# Reshaping a minibinder for a sulfur carrier protein

Our target is the molybdopterin synthase sulfur carrier subunit from Actinomycetota: MGNSQMGNIEVHLFAAARSAVGHRTVTASGKTLAEVVASLIADYPAFAAVEPRCSYLVNGLAARGDLDLINLAAGARVDVLPPFAGG

We start from this 70-residue minibinder: PSERERRDEFMQVIARHAERPNDRTADEIIDVIIEFFGEGKEAAARAIERAAEEHGMSPEAARALLRRLQ

In silico complex, binder last:
């Protein structure tokens, strides 16, 4: 039960997602995108409010469909793009 | 995926999330584009124009963003 920041997934956060997490980039653990997102919510509870409206890029490609079905290779990059305020 | 493909995928998401920007959200959107591209205002402007032409960004949204880049 170590620090979830010791994972191998590089997560880049923007806009409201960055504000909720408090960092531009974090390292997360997870075999799927759903696991990475769950880890972020566990470590940064304020992200839970933003998360339902976020889109994700995995290695530069838009993630679509069920996040449980999106597998992540070691060292993958995830970009978290929330909706923008006022939009 | 190439850098161009990554930028295109990113701008497709931006276009979906930036349907009706006000002044505050327009500035935030521009900052995010500049940060993602790692380049300045010129590259952001070209990306926005391309999003309006190719990625479904509304002309109103594109105009609001481009106005703030000038």
């Amino acid at each position: 039960m170590g620090n979830s920041q010791m994972g191998n997934i590089e997560v880049h956060l923007f806009a409201a997602a960055r504000s909720a997490v408090g960092h531009r980039t974090v390292t997360a653990s997870g075999k799927t995108l759903a696991e990475v997102v769950a880890s972020l919510i566990a470590d940064y509870p304020a992200f839970a409010a933003v998360e339902p409206r976020c889109s994700y890029l995995v290695n530069g490609l838009a993630a679509r469909g069920d996040l449980d079905l999106i597998n992540l290779a070691a060292g993958a990059r995830v970009d978290v793009l929330p909706p923008f305020a006022g939009g | 995926p190439s850098e161009r493909e990554r930028r295109d995928e990113f701008m497709q998401v931006i276009a979906r999330h930036a349907e009706r920007p006000n002044d505050r959200t327009a500035d935030e959107i521009i900052d995010v584009i500049i940060e993602f591209f790692g380049e300045g205002k010129e590259a952001a402007a070209r990306a926005i124009e391309r999003a309006a032409e190719e990625h479904g960004m509304s002309p109103e949204a594109a105009r609001a963003l481009l106005r703030r880049l000038q």

The site on the target is a hydrophobic strand surface, with Phe14, Leu57 and Leu81, bordered by a loop from Gly60 to Ala62 and a tail carrying Phe84. The binder lays its first two helices across it.

Every structure and every effect on binding here is computed, and none is measured. Each design changes the binder and is compared with the best so far, which we call the reference.

## The two helices and the target's tail

We begin with asparagine in place of Glu5, tyrosine in place of Arg16 and leucine in place of Thr25. For the complex, this variant is predicted to be strongly affinity-reducing. No reliable pose emerges. In the reference, Glu5 and Arg16 on the first helix only graze the target, while Thr25 on the second rests against target Phe84, Ala85 and Gly86. Leucine may crowd that tail, although we cannot separate the three changes.

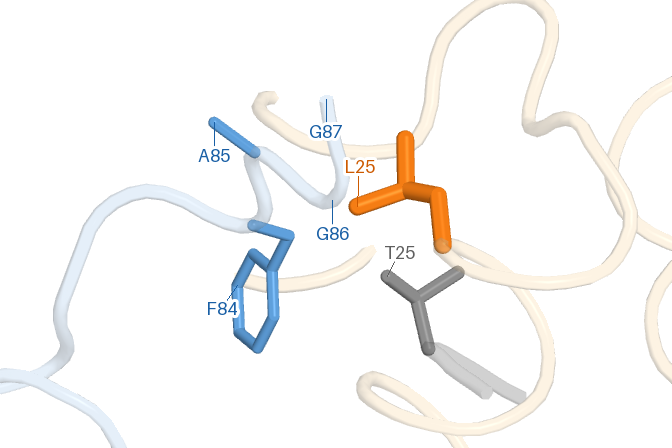
Leucine (orange) in place of Thr25 (gray), with target residues Phe84 to Gly87 (blue). In every panel, a dashed line is a polar contact in that particular model; the description keeps to bonds found in a majority of the models.

Now glutamine in place of Arg6, leucine in place of Val13 and alanine in place of Ile29: a probable large impairment in predicted binding. Again the binder cannot be placed with confidence. Arg6 originally meets target Gly60, Val13 meets target Ser55 and Leu81, and Ile29 meets target Phe84. Enlarging one hydrophobic side chain while shrinking another could spoil the fit of both helices.

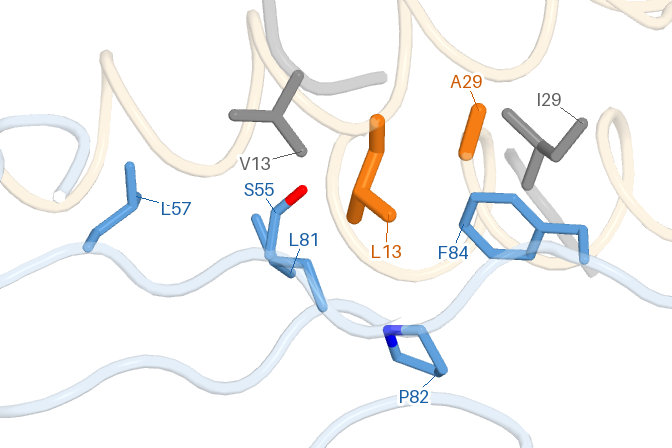
Leucine in place of Val13 and alanine in place of Ile29, laid onto the earlier pose near target Ser55, Leu81 and Phe84.

Next come glutamine in place of His17, valine in place of Pro21 and serine in place of Thr25. In silico, these should raise affinity. His17, on the first helix, hydrogen-bonds to target Ser55 and lies against target Pro82 to Phe84. Gln17 keeps all that and adds hydrogen bonds to the target backbone at Arg53 and Leu81, plus a backbone-to-backbone bond with Phe84. Its flexible amide can both donate and accept, which plausibly explains the gain, though the change is not isolated. Position 21 has no lasting contact either way, and Ser25 retains only target Phe84. All three changes enter the reference.

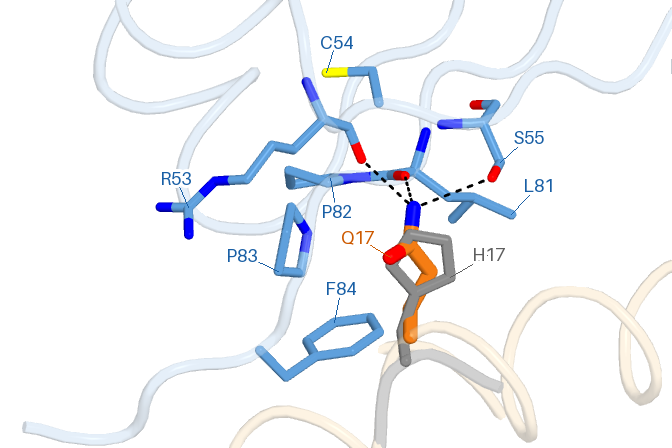
Glutamine in place of His17, with target Arg53, Ser55 and Leu81 to Phe84.

From there, take lysine in place of Arg6, glutamate in place of Gln17 and aspartate in place of Glu28. This variant is modelled as sharply affinity-reducing. Lys6 still meets target Gly60, but Glu17 keeps only the bond to target Ser55. A carboxylate cannot donate to backbone carbonyls, which may account for much of the loss. On the second helix, Asp28 also gives up target Ala15.

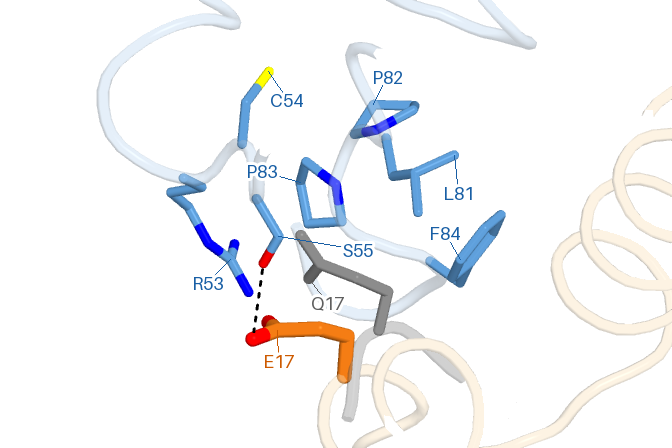
Glutamate in place of Gln17, with target Arg53, Ser55 and Leu81 to Phe84.

Alanine in place of Glu9, with leucine in place of both Asn22 and Glu28: a probable major impairment, by prediction. Glu9, on the first helix, lies against target Leu61 and hydrogen-bonds to the backbone of target Ala62; alanine only skims that loop. Leu22, between the helices, loses target Gly86, and Leu28 loses target Phe84. The damage may therefore come from both ends of the site.

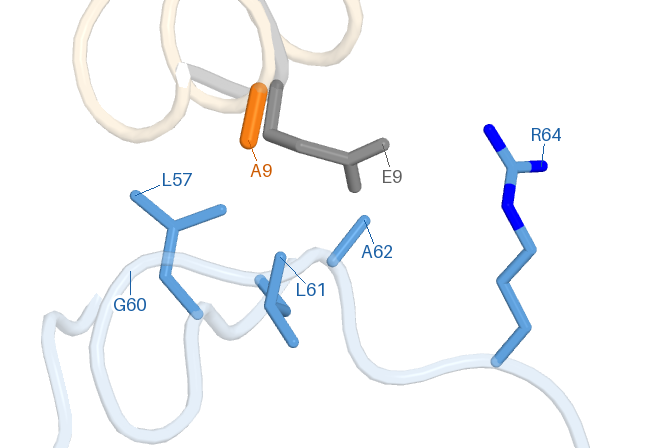
Alanine in place of Glu9, with target Leu57 and Gly60 to Ala62.

Consider lysine in place of the binder's Arg24. In silico, this should leave affinity about where it is. Arginine brushes target Gly86 and Gly87 from the second helix, and lysine settles against Gly86. The charge is preserved and the contact is peripheral, which probably explains the indifference. The reference keeps arginine.

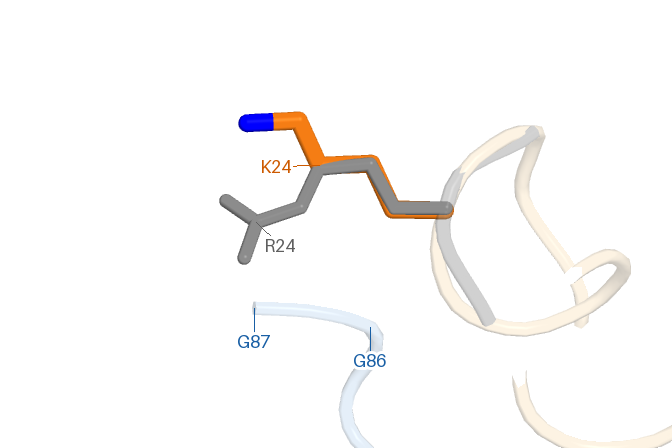
Lysine in place of binder Arg24, with target Gly86 and Gly87.

The next design has leucine in place of Pro1, methionine in place of Gln17 and glutamine in place of Asn22. The combination is predicted to reduce affinity greatly. Leu1 still touches target Leu61, but Gln22 leaves target Gly86 and the pose shifts. Met17 fits against target Ser55, Leu81 and Phe84 without any of glutamine's hydrogen bonds. Together with the glutamate design, this suggests that similar size is not enough at position 17.

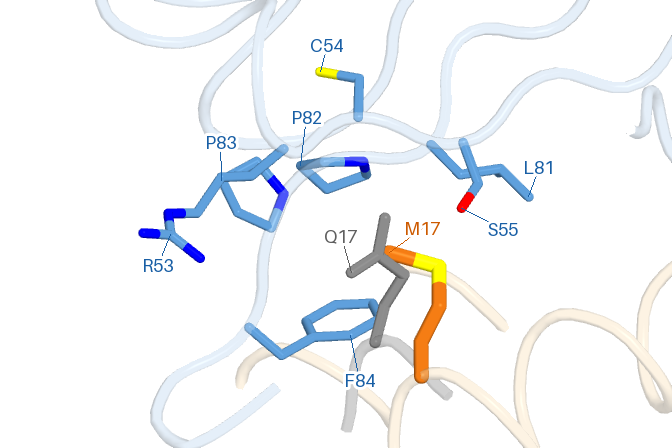
Methionine in place of Gln17, with target Ser55, Leu81 and Phe84.

## The strand surface and its borders

On the second helix, tyrosine in place of Phe36: a probable large improvement in predicted binding. Phenylalanine rests on target Leu57, whereas tyrosine only lightly touches target Phe14, Leu57, Gly60, Arg77 and Asp79. Binder Gln17 also loses its hydrogen bond to target Ser55. A hydroxyl might suit this boundary between hydrophobic and charged residues, but the contacts do not really explain the gain. Tyr36 joins the reference.

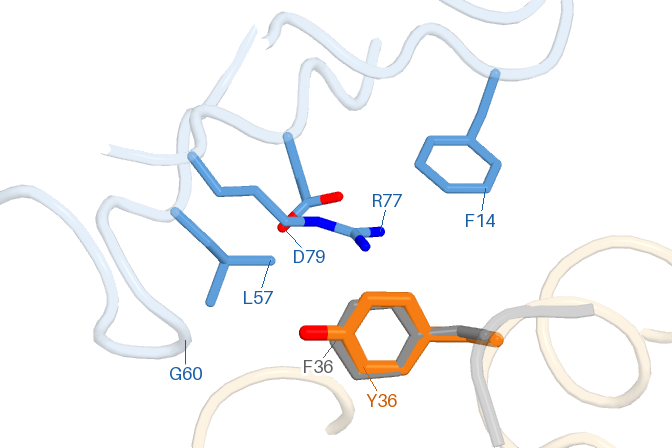
Tyrosine in place of Phe36, with target Phe14, Leu57, Gly60, Arg77 and Asp79.

Now we have alanine in place of Ile14, serine in place of Glu28 and arginine in place of Tyr36. Computationally, these should lower affinity a great deal. Arg36 forms a salt bridge with target Asp79, but sits close to the positive charge of target Arg77. Meanwhile Ala14 hardly reaches target Phe84, which isoleucine covers, and Ser28 loses target Ala15. Repulsion and thinner packing may outweigh the new salt bridge.

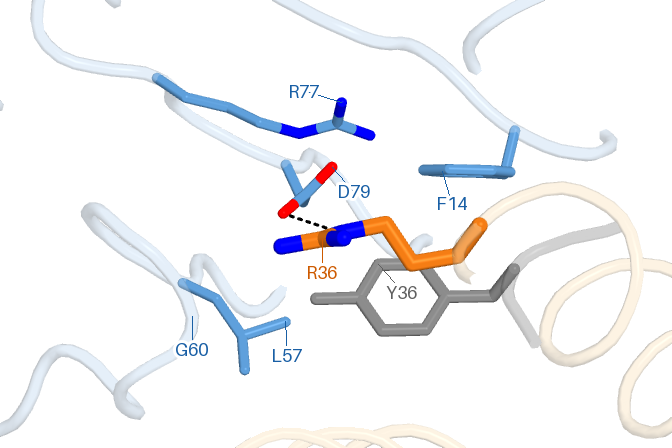
Arginine in place of Tyr36, with target Leu57, Arg77 and Asp79.

Take glutamate in place of both Phe10 and Tyr36, with valine in place of Glu28. In the modelled complex, this variant is heavily affinity-reducing. It has no trustworthy pose, so we reason from the reference, where Phe10 covers target Leu81 and Glu28 meets target Ala15 and Phe84. Burying a charge at position 10 is probably costly, and Glu36 could repel target Asp79.

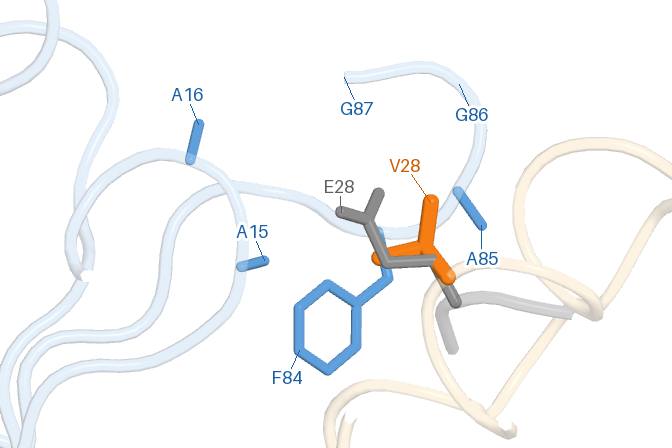
Valine in place of Glu28, with target Ala15, Ala16 and Phe84 to Gly87.

Glycine in place of the binder's Arg24: a probable wash for predicted binding. In this reference, arginine touches target Gly86 and hydrogen-bonds to its backbone; glycine does neither. That exposed bond at the tip of the tail apparently contributes little. We stay with arginine.

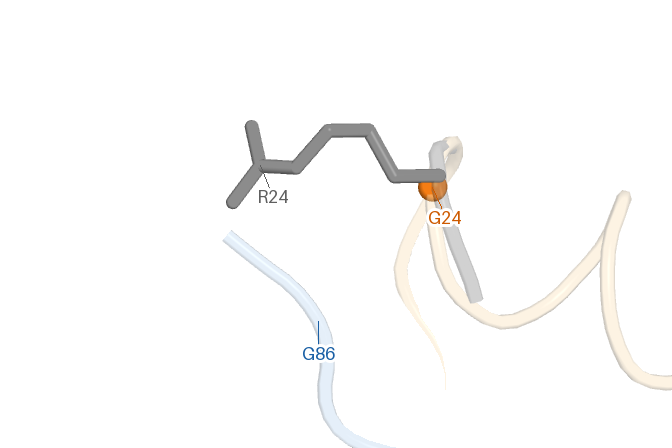
Glycine in place of binder Arg24, with target Gly86.

Glycine in place of Arg24 returns, joined by lysine in place of Arg6 and asparagine in place of Glu35. In silico, affinity should fall steeply. Glu35, on the second helix, lies against target Phe14 and forms salt bridges with the target's Arg18 and Arg24. The shorter, neutral asparagine loses all of this. Lys6 meets target Leu61, while binder Pro1 and Glu9 lose their hold on that loop. Since glycine alone is tolerated, the missing salt bridges are a likely cause, though lysine may share the blame.

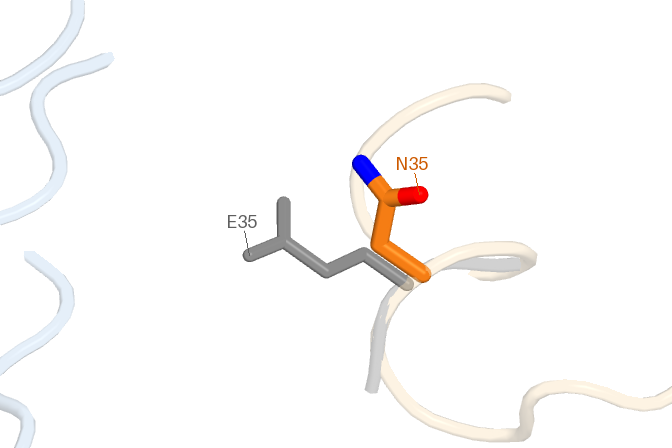
Asparagine in place of Glu35, with the old binder laid onto the new pose.

## Between the target's Ala15 and Phe84

Here are aspartate in place of Glu9, leucine in place of Phe10 and tryptophan in place of Glu28. Together they are predicted to be strongly affinity-reducing. Asp9 preserves the loop contacts, Leu10 adds target Leu57, and Trp28 adds target Ala16. Elsewhere, however, binder Val13 leaves target Leu57, and Gln17 loses its bond to target Arg53 while regaining the one to Ser55. Perhaps the bulky indole, or the loss of the ring at position 10, disturbs the seating of the first helix.

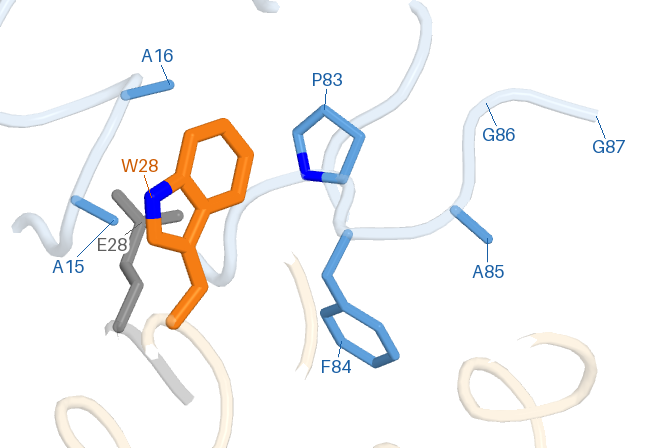
Tryptophan in place of Glu28, with target Ala15, Ala16 and Pro83 to Gly87.

Aspartate in place of Glu28, on its own: a probable impairment of computed binding. Glutamate reaches both Ala15 and Phe84 on the target, while aspartate just grazes Phe84. Binder Arg24 also lets go of target Gly86. The charge is unchanged, so the extra methylene of glutamate seems to matter for packing.

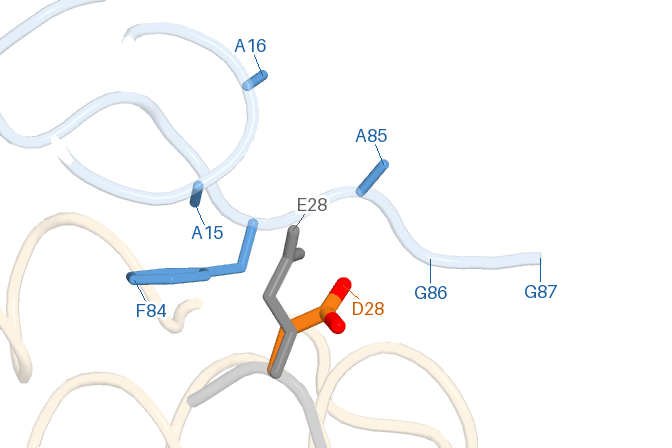
Aspartate in place of Glu28, with target Ala15, Ala16 and Phe84.

Next is arginine in place of both Glu9 and Glu28, with aspartate in place of the binder's Arg24. In silico, these should lower affinity severely. No dependable pose is found. All three changes reverse a charge, at positions that otherwise meet the target's Ala62 loop, Ala15 and tail. The new arginines may fit poorly where the glutamates sit, but we cannot apportion the loss.

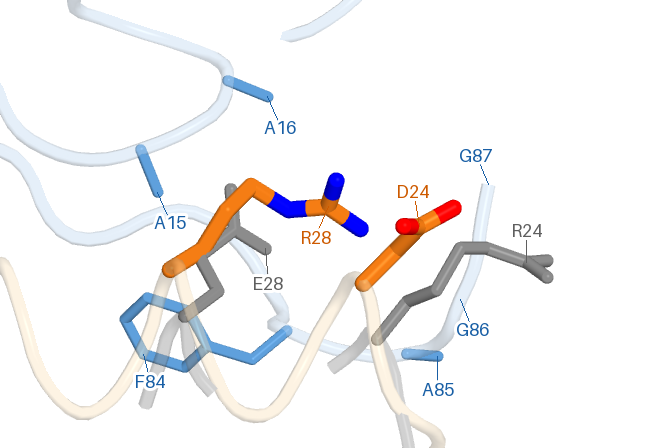
Arginine in place of Glu28 and aspartate in place of binder Arg24, with target Ala15 and Phe84 to Gly87.

## The first helix and the neighbouring loops

Consider isoleucine in place of Phe10, leucine in place of Ala18 and methionine in place of Arg20. For the complex, the prediction is an affinity-reducing change. Ile10 meets target Leu57 as well as Leu81, and Leu18 remains marginal. In the binder's loop, Met20 and Glu19 gain backbone bonds to target Phe84, and Glu19 pairs with target Arg53. Yet binder Ile14 loses its packing against Phe84. That might outweigh the gains, though the contacts give no clear answer.

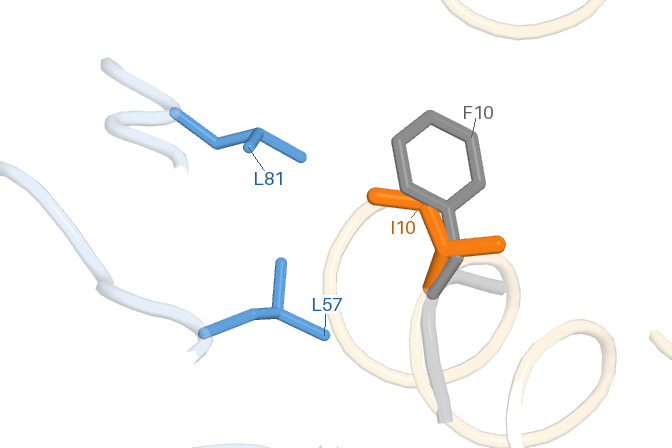
Isoleucine in place of Phe10, with target Leu57 and Leu81.

Aspartate in place of Glu9, now alone: by prediction, a probable wash. The shorter side chain still meets target Leu61 and still hydrogen-bonds to the backbone of target Ala62. Either carboxylate seems to serve, which suggests that the earlier design containing Asp9 suffers from its other changes. The reference retains glutamate.

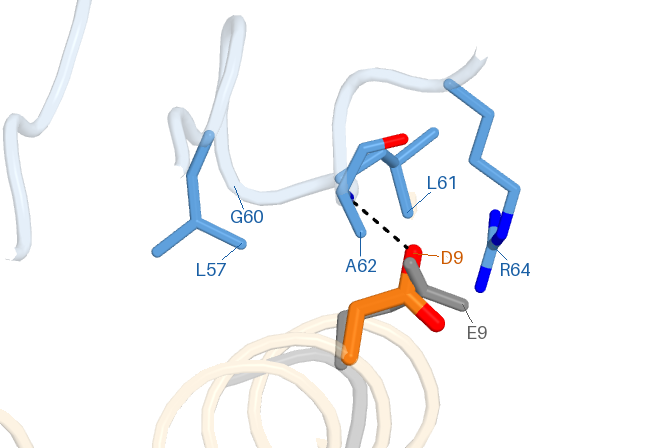
Aspartate in place of Glu9, with target Gly60, Leu61 and Ala62.

Then comes glycine in place of Arg20, in the loop between the helices. In silico, this should lower affinity. Arginine only brushes target Phe84, and glycine only brushes target Ala85 and Gly86, so direct contact explains little. Glycine may loosen the loop, a reading consistent with altered contacts on either side, at binder Gln17 and Arg24.

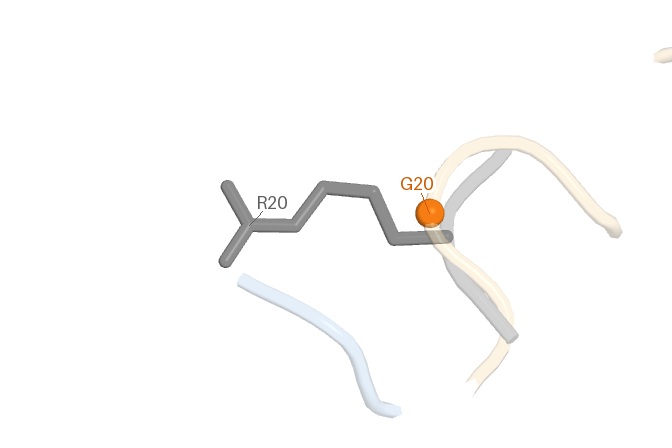
Glycine in place of the binder's Arg20.

Now methionine in place of Glu9. This variant is computed to be strongly affinity-reducing. Methionine keeps the contact with target Leu61 but loses the hydrogen bond to the backbone of target Ala62. Aspartate keeps that bond and is tolerated alone, so we can infer that this position needs a good acceptor, and that packing is no substitute.

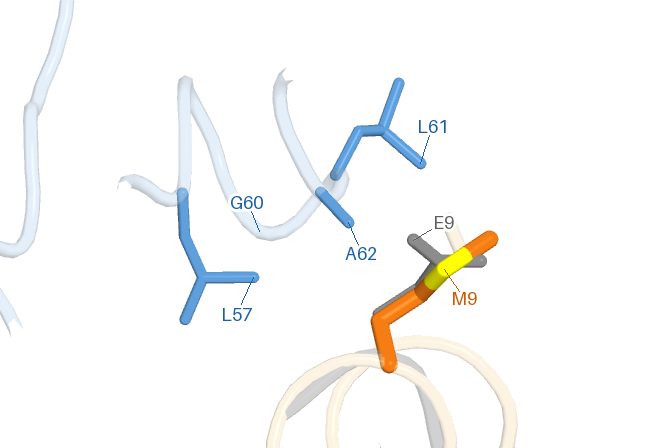
Methionine in place of Glu9, with target Leu57 and Gly60 to Ala62.

## The whole interface

The best design overall is our standing reference: PSERERRDEFMQVIARQAERVNDRSADEIIDVIIEYFGEGKEAAARAIERAAEEHGMSPEAARALLRRLQ

It carries glutamine in place of His17, valine in place of Pro21, serine in place of Thr25 and tyrosine in place of Phe36. Its predicted binding is far better than that of the start, and its interface is modelled with confidence.

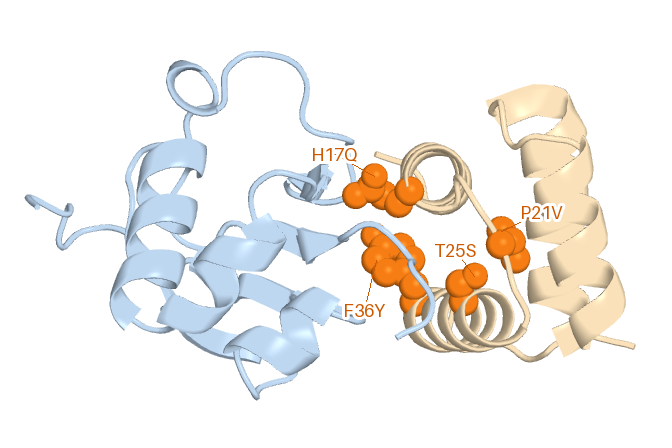
The final complex, with the target pale blue, the binder pale orange and side chains that differ from the start as orange spheres.

So what does this target want? On the binder's first helix, the predictions favor polar groups that engage the target's backbone: a carboxylate at position 9 for Ala62, and glutamine at 17 for Arg53 and Leu81. They favor keeping the binder's hydrophobic centre, Phe10, Val13, Ile14, Ile29 and Val32, over the target's strands and Phe84, though none of these is tested alone. On the second helix, they favor the reach of glutamate at 28, glutamate at 35 facing the target's arginines, and tyrosine at 36, the clearest single gain. Binder position 24 is forgiving, accepting lysine or glycine.

The predictions argue against trading the hydrogen-bonding groups at 9 and 17 for hydrophobic ones, putting charge at 10, 17 or 36, shortening 28, or placing glycine at 20, although several of those warnings rest on combined changes. Extra contacts alone do not make a design better here; the favored design holds the target's loop, strands and Phe84 all at once.